Interviewer: What is the target, and where does the binder sit?

Designer: It is an ArsR-type helix-turn-helix domain protein from Pseudomonadota. The binder, an antibody Fv, sits on a largely helical surface bordered by loops. Every structure and outcome here comes from computation, and no affinity is measured.

Interviewer: The target sequence is: MNTVVTPADPQWVVKALCALAQINRLNVFRLLVVAGQDGMYPGDMAVALGVPSNSLSFHLKELLHCELVSQEREGRNLRYRANLSRMQNLLVFLTDECCKGQACFELPSIDCQDPDCESESERKVKSKSLSV

The starting binder is: VH: QVQLVQSGAEVKKPGASVKVSCKASGYTFLLHLIHWVRQAPGQGLEWVGWINPVLDDTFYAQKFRGRVTMTRDTSISTAYMELSRLRSDDTAVYYCARMGLNKHPGALDYWGRGTLVTVSS VL: QAVLTQPPSVSGAPGQRVTISCTGSSSNFGAGYMVHWYQQLPGTAPKLLIYGNNNRPHGVPDRFSGSKSGTSASLAITGLQAEDEADYYCQSADSISGALVFGGGTQLTVL

Computed backbone of the complex, before any changes:
Amino acid sequence: MNTVVTPADPQWVVKALCALAQINRLNVFRLLVVAGQDGMYPGDMAVALGVPSNSLSFHLKELLHCELVSQEREGRNLRYRANLSRMQNLLVFLTDECCKGQACFELPSIDCQDPDCESESERKVKSKSLSV
Amino acid sequence: QVQLVQSGAEVKKPGASVKVSCKASGYTFLLHLIHWVRQAPGQGLEWVGWINPVLDDTFYAQKFRGRVTMTRDTSISTAYMELSRLRSDDTAVYYCARMGLNKHPGALDYWGRGTLVTVSS
Amino acid sequence: QAVLTQPPSVSGAPGQRVTISCTGSSSNFGAGYMVHWYQQLPGTAPKLLIYGNNNRPHGVPDRFSGSKSGTSASLAITGLQAEDEADYYCQSADSISGALVFGGGTQLTVL
Repeated sequence: MNTVVTPADPQWVVKALCALAQINRLNVFRLLVVAGQDGMYPGDMAVALGVPSNSLSFHLKELLHCELVSQEREGRNLRYRANLSRMQNLLVFLTDECCKGQACFELPSIDCQDPDCESESERKVKSKSLSV
Repeated sequence: QVQLVQSGAEVKKPGASVKVSCKASGYTFLLHLIHWVRQAPGQGLEWVGWINPVLDDTFYAQKFRGRVTMTRDTSISTAYMELSRLRSDDTAVYYCARMGLNKHPGALDYWGRGTLVTVSS
Repeated sequence: QAVLTQPPSVSGAPGQRVTISCTGSSSNFGAGYMVHWYQQLPGTAPKLLIYGNNNRPHGVPDRFSGSKSGTSASLAITGLQAEDEADYYCQSADSISGALVFGGGTQLTVL
């Protein structure tokens, strides 16, 4: 991480953790993190998770409410994305002041380094870094 | 490494039932749907249905509703498909396949080798 | 009941480019569902070849590529090799039935 991120409001952190404390919402969020800037349509999420469209809509609403995801209308479809800034706020809050101010670990990058996260994910996420 | 190991070939008479097993390893069994897909000799792929191991929910293709039951045993990471009232046109190779979640979302990313079920008199 | 339409067969000589089409409908491709492609070598189980319209899983050579536009999708194979001789299936989902749907399959012959 090459930016300073202030800790999030504790009240928001509790809401975000509650929103993620359900297997379908957790999986939705993980799908959207992996999808990155491309995002994902609800129909494809429903296929991957095996959930009815009504149930998925409710889960997406919960994640939207706490700003863990965003939506963008594209004609008759809604594209969803993970809100990576809020995810970072959450992770920074949880690790703030760890080990009496000494780094206990580095926050993981958005890139997947697990062997099960194959080269296509790696190739798709990172091709060139010019700034930031 | 992800593996789906299926039970061996079966020969059945019309009217009988068959139960095919699919033992998963190399990933968290509860997190991924298991789909069942069959292929009659010389024919294409036909979707049968899926089971969600964590919720024990199922969804079947219309053609098979009333004859197929999908179950799982989470203690041994094994999914099952049972097809009843067999008839000769149920002769096929039956595959289990994992639905991709984080990697390969929406695709059947790993497949078993298939179980040949032959229905003859 | 929805079925994706593929040509029954295609052929090409080694080194050539072939394409395999997959035509859907408003309830699958037109509803925004992704397309996935599988290769089935003779006597073996299908293997994931392309997922999410145009992504290659690990181990799939870059001479395989996919695309989707409107209700049509395409698998392209460049630099055709003898080991590419197989059956190829497209797959998506259908909003009306709630089911996965496969194409009928395309037999690729390398001449």

Numbering runs sequentially along each chain, and binder residues are marked heavy or light.

Take heavy asparagine 102 to aspartate with light methionine 34 to lysine. The asparagine touches target Arg30 and Val34, and the methionine's backbone hydrogen-bonds to target Asp44. Is the predicted association weaker or stronger?

Designer: Neither, so the starting design remains the current lead. Heavy Asp102 forms a salt bridge with target Arg30, and light Lys34 with target Asp44. These may only repay the cost of drawing charges out of water.

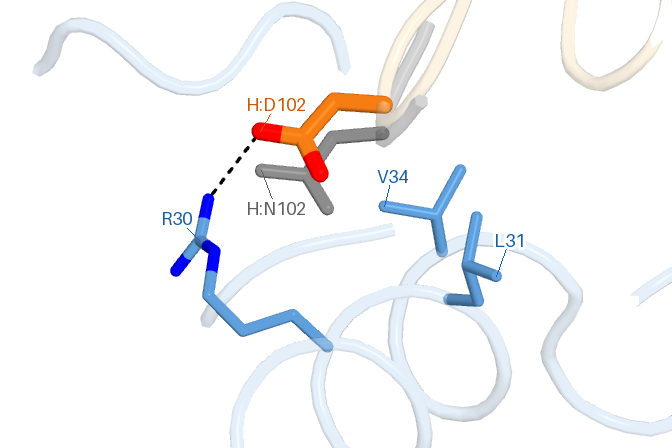
Heavy asparagine 102 to aspartate, with the old side chain gray, the new one orange, and target Arg30, Leu31 and Val34 blue. Only one of the repeated predictions is pictured each time, with dashes for its possible hydrogen bonds; a bond that most other predictions lack is treated as absent in the text.

Interviewer: Heavy His104 has no lasting target contact. Does heavy histidine 104 to tyrosine give the target a stronger predicted partner?

Designer: No, an equivalent one, and it is set aside. The tyrosine finds no lasting contact either, while the binder shifts and heavy Pro105 loses target Met40.

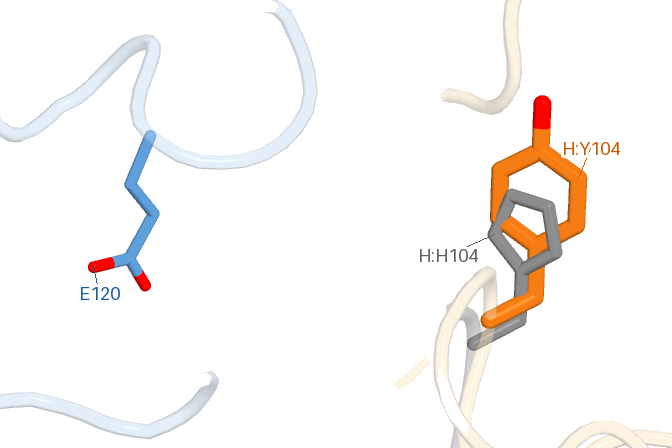
Heavy histidine 104 to tyrosine, with target Glu120.

Interviewer: Would you keep or drop heavy lysine 103 to glycine with light tyrosine 33 to aspartate? The lysine rests against target Asp116, the tyrosine against target Gly43 and Val47.

Designer: Drop it; predicted binding suffers. The mutant has no reliable placement, so contacts cannot explain why. Losing a ring and making the binder more negative near target aspartates could both hurt.

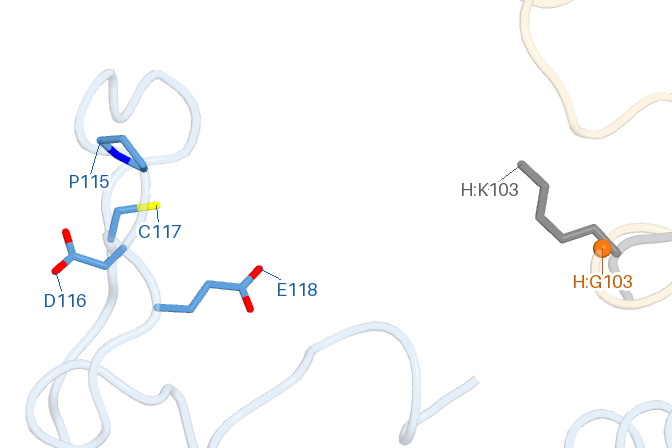
Heavy lysine 103 to glycine, with target Pro115, Asp116, Cys117 and Glu118.

Interviewer: How would heavy leucine 55 to aspartate with light asparagine 55 to lysine change the interaction? The leucine grazes target Asn24, and the asparagine has no regular partner.

Designer: It is predicted to strengthen it, and both substitutions enter the current lead. Light Lys55 forms a salt bridge with target Asp38, while heavy Asp55 makes no persistent contact. Lysine's reach toward that acidic loop residue is a plausible cause, though neither substitution appears alone.

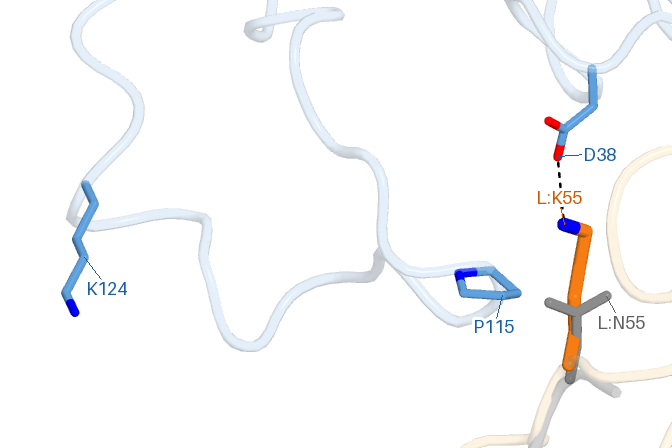
Light asparagine 55 to lysine, with target Asp38, Pro115 and Lys124.

Interviewer: Consider light histidine 58 to serine, in CDR-L2, where the histidine lies against target Asp116. Does it raise, lower or preserve modelled binding?

Designer: Preserves it, and the current lead stands. Serine gives up the contact, which suggests that it contributes little here.

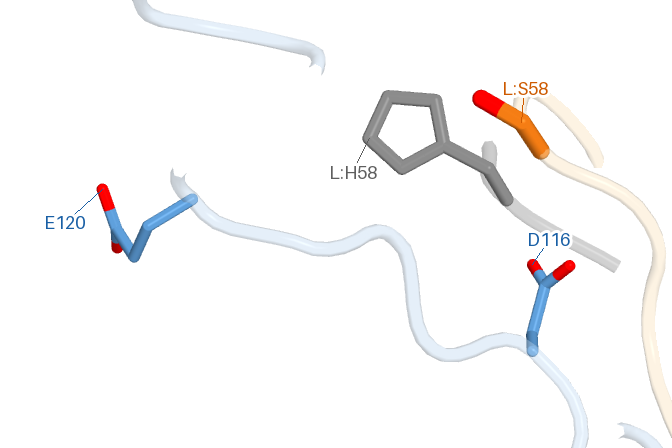
Light histidine 58 to serine, with target Asp116 and Glu120.

Interviewer: Heavy Asn102 now touches target Arg30, and light Ala31 brushes target Asn77. Does heavy asparagine 102 to phenylalanine with light alanine 31 to asparagine weaken or strengthen the association?

Designer: Strengthens it, by prediction, and both are carried forward. Heavy Phe102, in CDR-H3, lies across target Asn27, Arg30 and Leu31, while light Asn31 still only brushes target Asn77. A broad ring probably covers that helical face better than a small amide, although this pair cannot settle the credit.

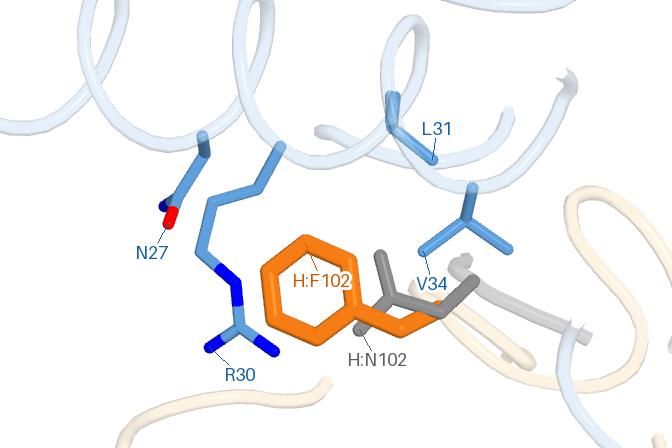
Heavy asparagine 102 to phenylalanine, with target Asn27, Arg30, Leu31 and Val34.

Interviewer: Does heavy proline 105 to arginine with light tyrosine 33 to asparagine make a stronger partner than the current lead? The proline skims target Leu31, Met40 and Ala48, and the tyrosine covers target Gly43.

Designer: No, a weaker one is predicted, so neither stays. Heavy Arg105 meets target Leu31, Ala35 and Met40. Light Asn33 touches target Gly43 and Asp44, hydrogen-bonding to the latter's backbone. As the binder shifts, the light Gly30 backbone bonds to target Asn77, and light Ala93 replaces heavy Met99 against target Val47. The new contacts may not make up for placing a charge on a hydrophobic patch and losing an aromatic ring.

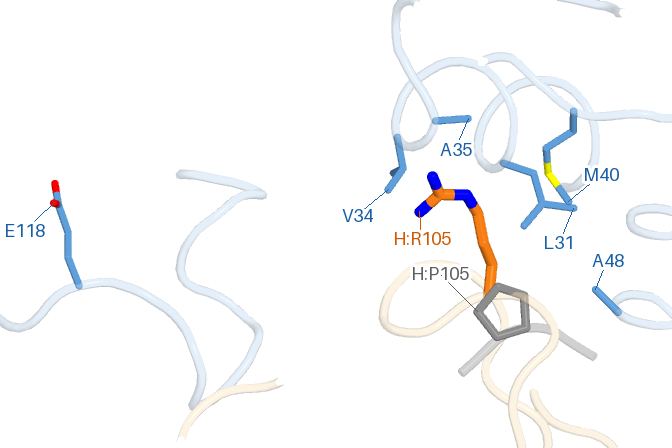
Heavy proline 105 to arginine, with target residues including Leu31, Ala35 and Met40.

Interviewer: In this current lead, light His58 just reaches target Ser119. Would you keep or drop light histidine 58 to serine here?

Designer: Either way; computed binding doesn't shift, so histidine stays. Serine grazes target Pro115, apparently trading one marginal contact for another.

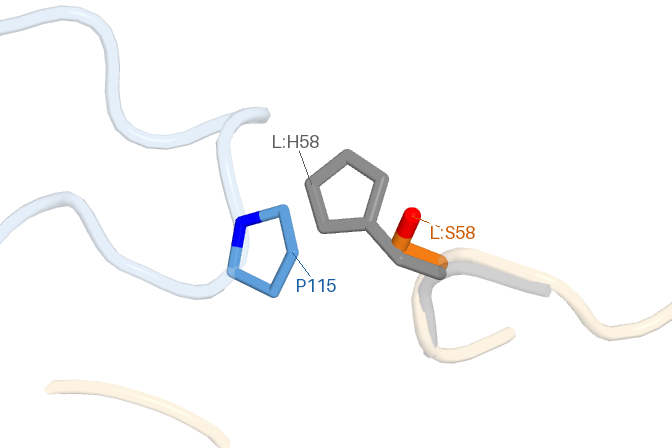
Light histidine 58 to serine, with target Pro115 and the old binder laid onto the new pose.

Interviewer: How would heavy leucine 33 to aspartate with light tyrosine 33 to lysine change the interaction? The leucine, in CDR-H1, sits against target Leu49 and Gly50, and the tyrosine, in CDR-L1, against target Gly43.

Designer: It would greatly weaken the predicted interaction, and the mutant is dropped. No dependable arrangement emerges. Both substitutions put charges where uncharged surfaces meet, which is probably costly.

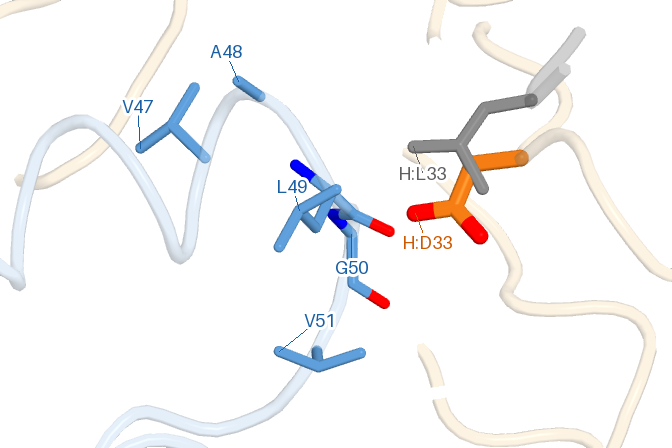
Heavy leucine 33 to aspartate, with the target stretch from Val47 to Val51.

Interviewer: Consider light histidine 58 to leucine, again replacing that faint contact with target Ser119. Does expected binding rise, fall or hold?

Designer: It holds, and the current lead is unchanged. Leucine finds no consistent partner. Together with serine, it suggests a tolerant position at the interface's edge.

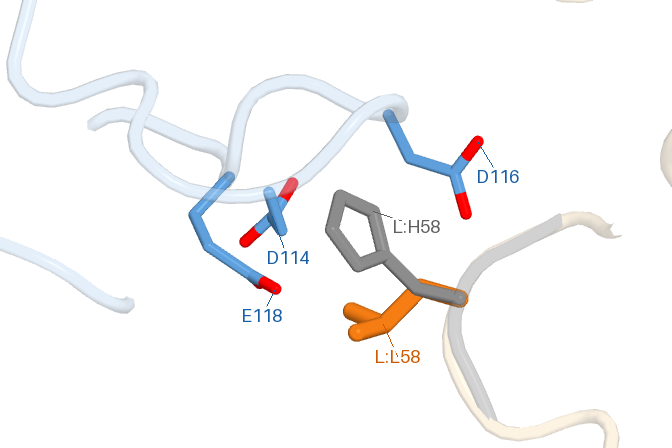
Light histidine 58 to leucine, with target Asp114, Asp116 and Glu118 and the old binder laid onto the new pose.

Interviewer: Heavy Phe102 covers target Asn27, Arg30 and Leu31. Does heavy phenylalanine 102 to lysine weaken or strengthen the association?

Designer: Weakens it sharply in the prediction, so phenylalanine stays. Lysine puts a positive charge beside target Arg30, the binder moves, and heavy Leu101 loses target Ala48. Repulsion and lost packing could both contribute.

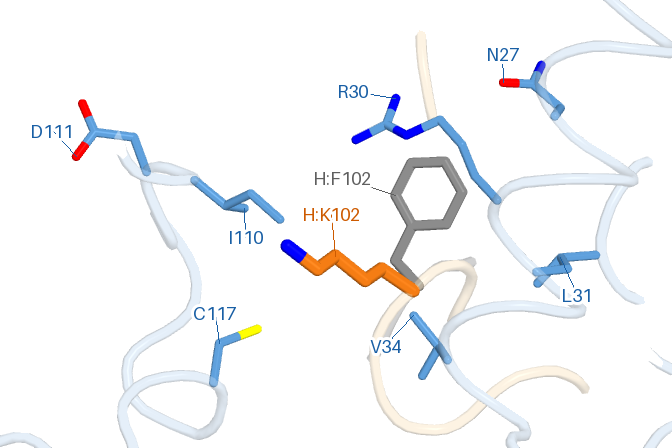
Heavy phenylalanine 102 to lysine, with target residues including Asn27, Arg30, Leu31 and Val34.

Interviewer: Could you check whether replacing that same ring through the reversion, heavy phenylalanine 102 to asparagine, gives a stronger partner?

Designer: It gives a far weaker predicted partner and is discarded. Asparagine touches only target Arg30, the pose shifts, and heavy Leu101 again loses target Ala48. Because light Asn31 remains, this mutant isolates the value of phenylalanine. Asparagine is neutral, so losing the ring seems damaging even without repulsion.

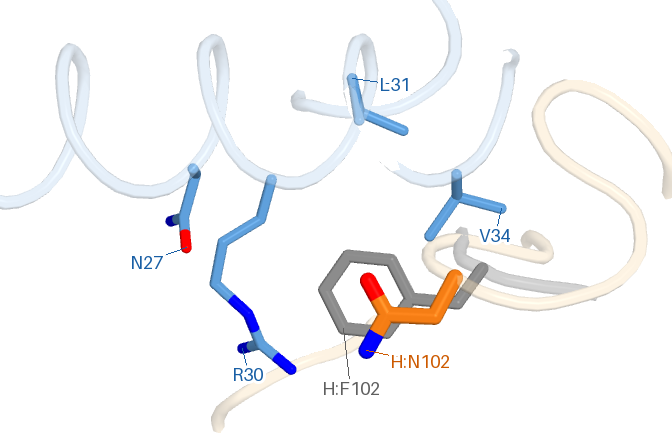
Heavy phenylalanine 102 to asparagine, with target Asn27, Arg30, Leu31 and Val34.

Interviewer: Would you keep or drop light phenylalanine 29 to isoleucine? That CDR-L1 residue has no sustained contact with the target.

Designer: Keep it; predicted binding improves, making this the current lead. Isoleucine has no sustained contact either, but the light Asn31 backbone now hydrogen-bonds to target Asn77, and light Met34 reaches target Met40. The smaller, branched side chain may let the loop settle differently.

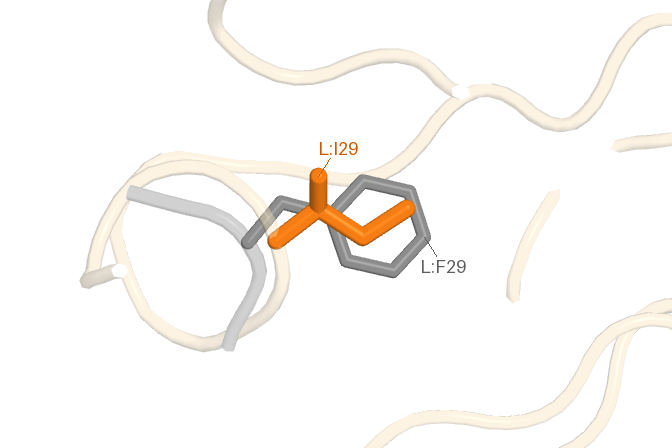
Light phenylalanine 29 to isoleucine, with no target residue close enough to be drawn.

Interviewer: How would heavy methionine 99 to leucine with heavy proline 105 to aspartate change the interaction? Both lie in CDR-H3, the methionine against target Val47 and Ala48, the proline against target Met40.

Designer: It is expected to weaken it severely, so both are rejected. The complex is too uncertain to read contacts from. Aspartate probably suits that hydrophobic surface poorly, and losing proline's rigidity or methionine's reach may also matter.

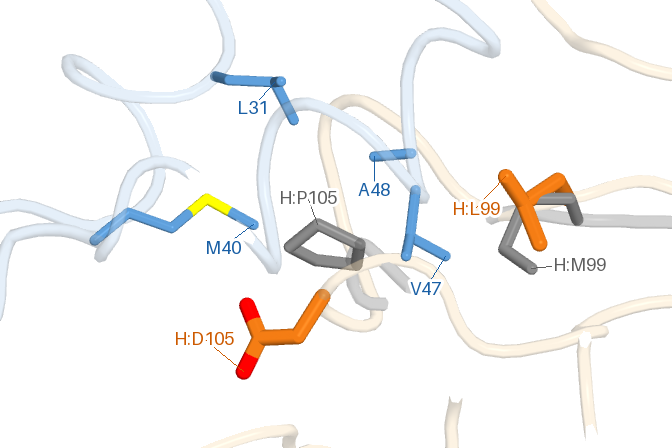
Heavy methionine 99 to leucine and heavy proline 105 to aspartate, with target Leu31, Met40, Val47 and Ala48.

Interviewer: Consider heavy phenylalanine 102 to aspartate with light tyrosine 33 to asparagine. The phenylalanine contacts target Asn27, Arg30 and Leu31, the tyrosine target Gly43 and Val47. Does this raise, lower or preserve modelled binding?

Designer: Lowers it greatly, and the current lead stands. Heavy Asp102 merely grazes target Val34, with no salt bridge this time, and light Asn33 touches target Asp44. Light Ala93 and Leu100 gain target Val47, but heavy Leu101 loses target Ala48 and Leu49, and light Met34 loses target Met40. Removing both rings seems to disturb the surrounding packing.

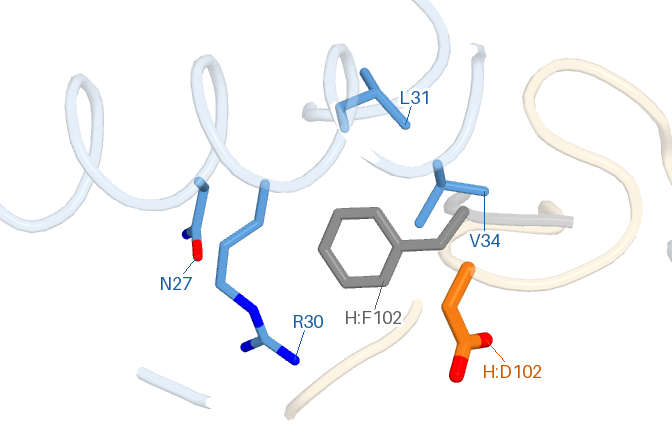
Heavy phenylalanine 102 to aspartate, with target Asn27, Arg30, Leu31 and Val34.

Interviewer: Which design ranks highest overall?

Designer: The one carrying heavy Asp55 and Phe102 with light Ile29, Asn31 and Lys55. It ranks far above the start, and its interface is confidently predicted.

Its sequence is: VH: QVQLVQSGAEVKKPGASVKVSCKASGYTFLLHLIHWVRQAPGQGLEWVGWINPVDDDTFYAQKFRGRVTMTRDTSISTAYMELSRLRSDDTAVYYCARMGLFKHPGALDYWGRGTLVTVSS VL: QAVLTQPPSVSGAPGQRVTISCTGSSSNIGNGYMVHWYQQLPGTAPKLLIYGNNKRPHGVPDRFSGSKSGTSASLAITGLQAEDEADYYCQSADSISGALVFGGGTQLTVL

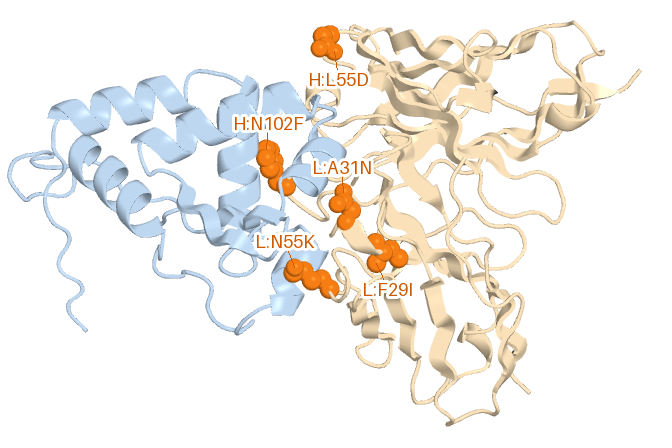
The whole final complex, with the target pale blue, the binder pale orange, and side chains that differ from the start as orange spheres.

Interviewer: What does this target want from a binder?

Designer: The predictions favor a hydrophobic centre. The clearest preference is phenylalanine at heavy 102, against target Asn27, Arg30 and Leu31. Nonpolar heavy Leu33, Trp50, Met99 and Leu101 cover target Val47 through Gly50, while heavy Pro105 and light Met34 meet target Met40. An aromatic at light 33 also looks useful, although it is only ever replaced alongside another residue.

Around that centre, they favor polar partners: light Lys55 opposite target Asp38, and light Asn31 hydrogen-bonding to target Arg76 and Asn77, though neither is isolated. Isoleucine at light 29 appears to help indirectly. Heavy His104 and light His58 hydrogen-bond to target Asp116 in the final model, yet both tolerate substitution in earlier leads.

The predictions argue against charges on the nonpolar patches, a positive residue beside target Arg30, and trading the contacting rings for small polar side chains.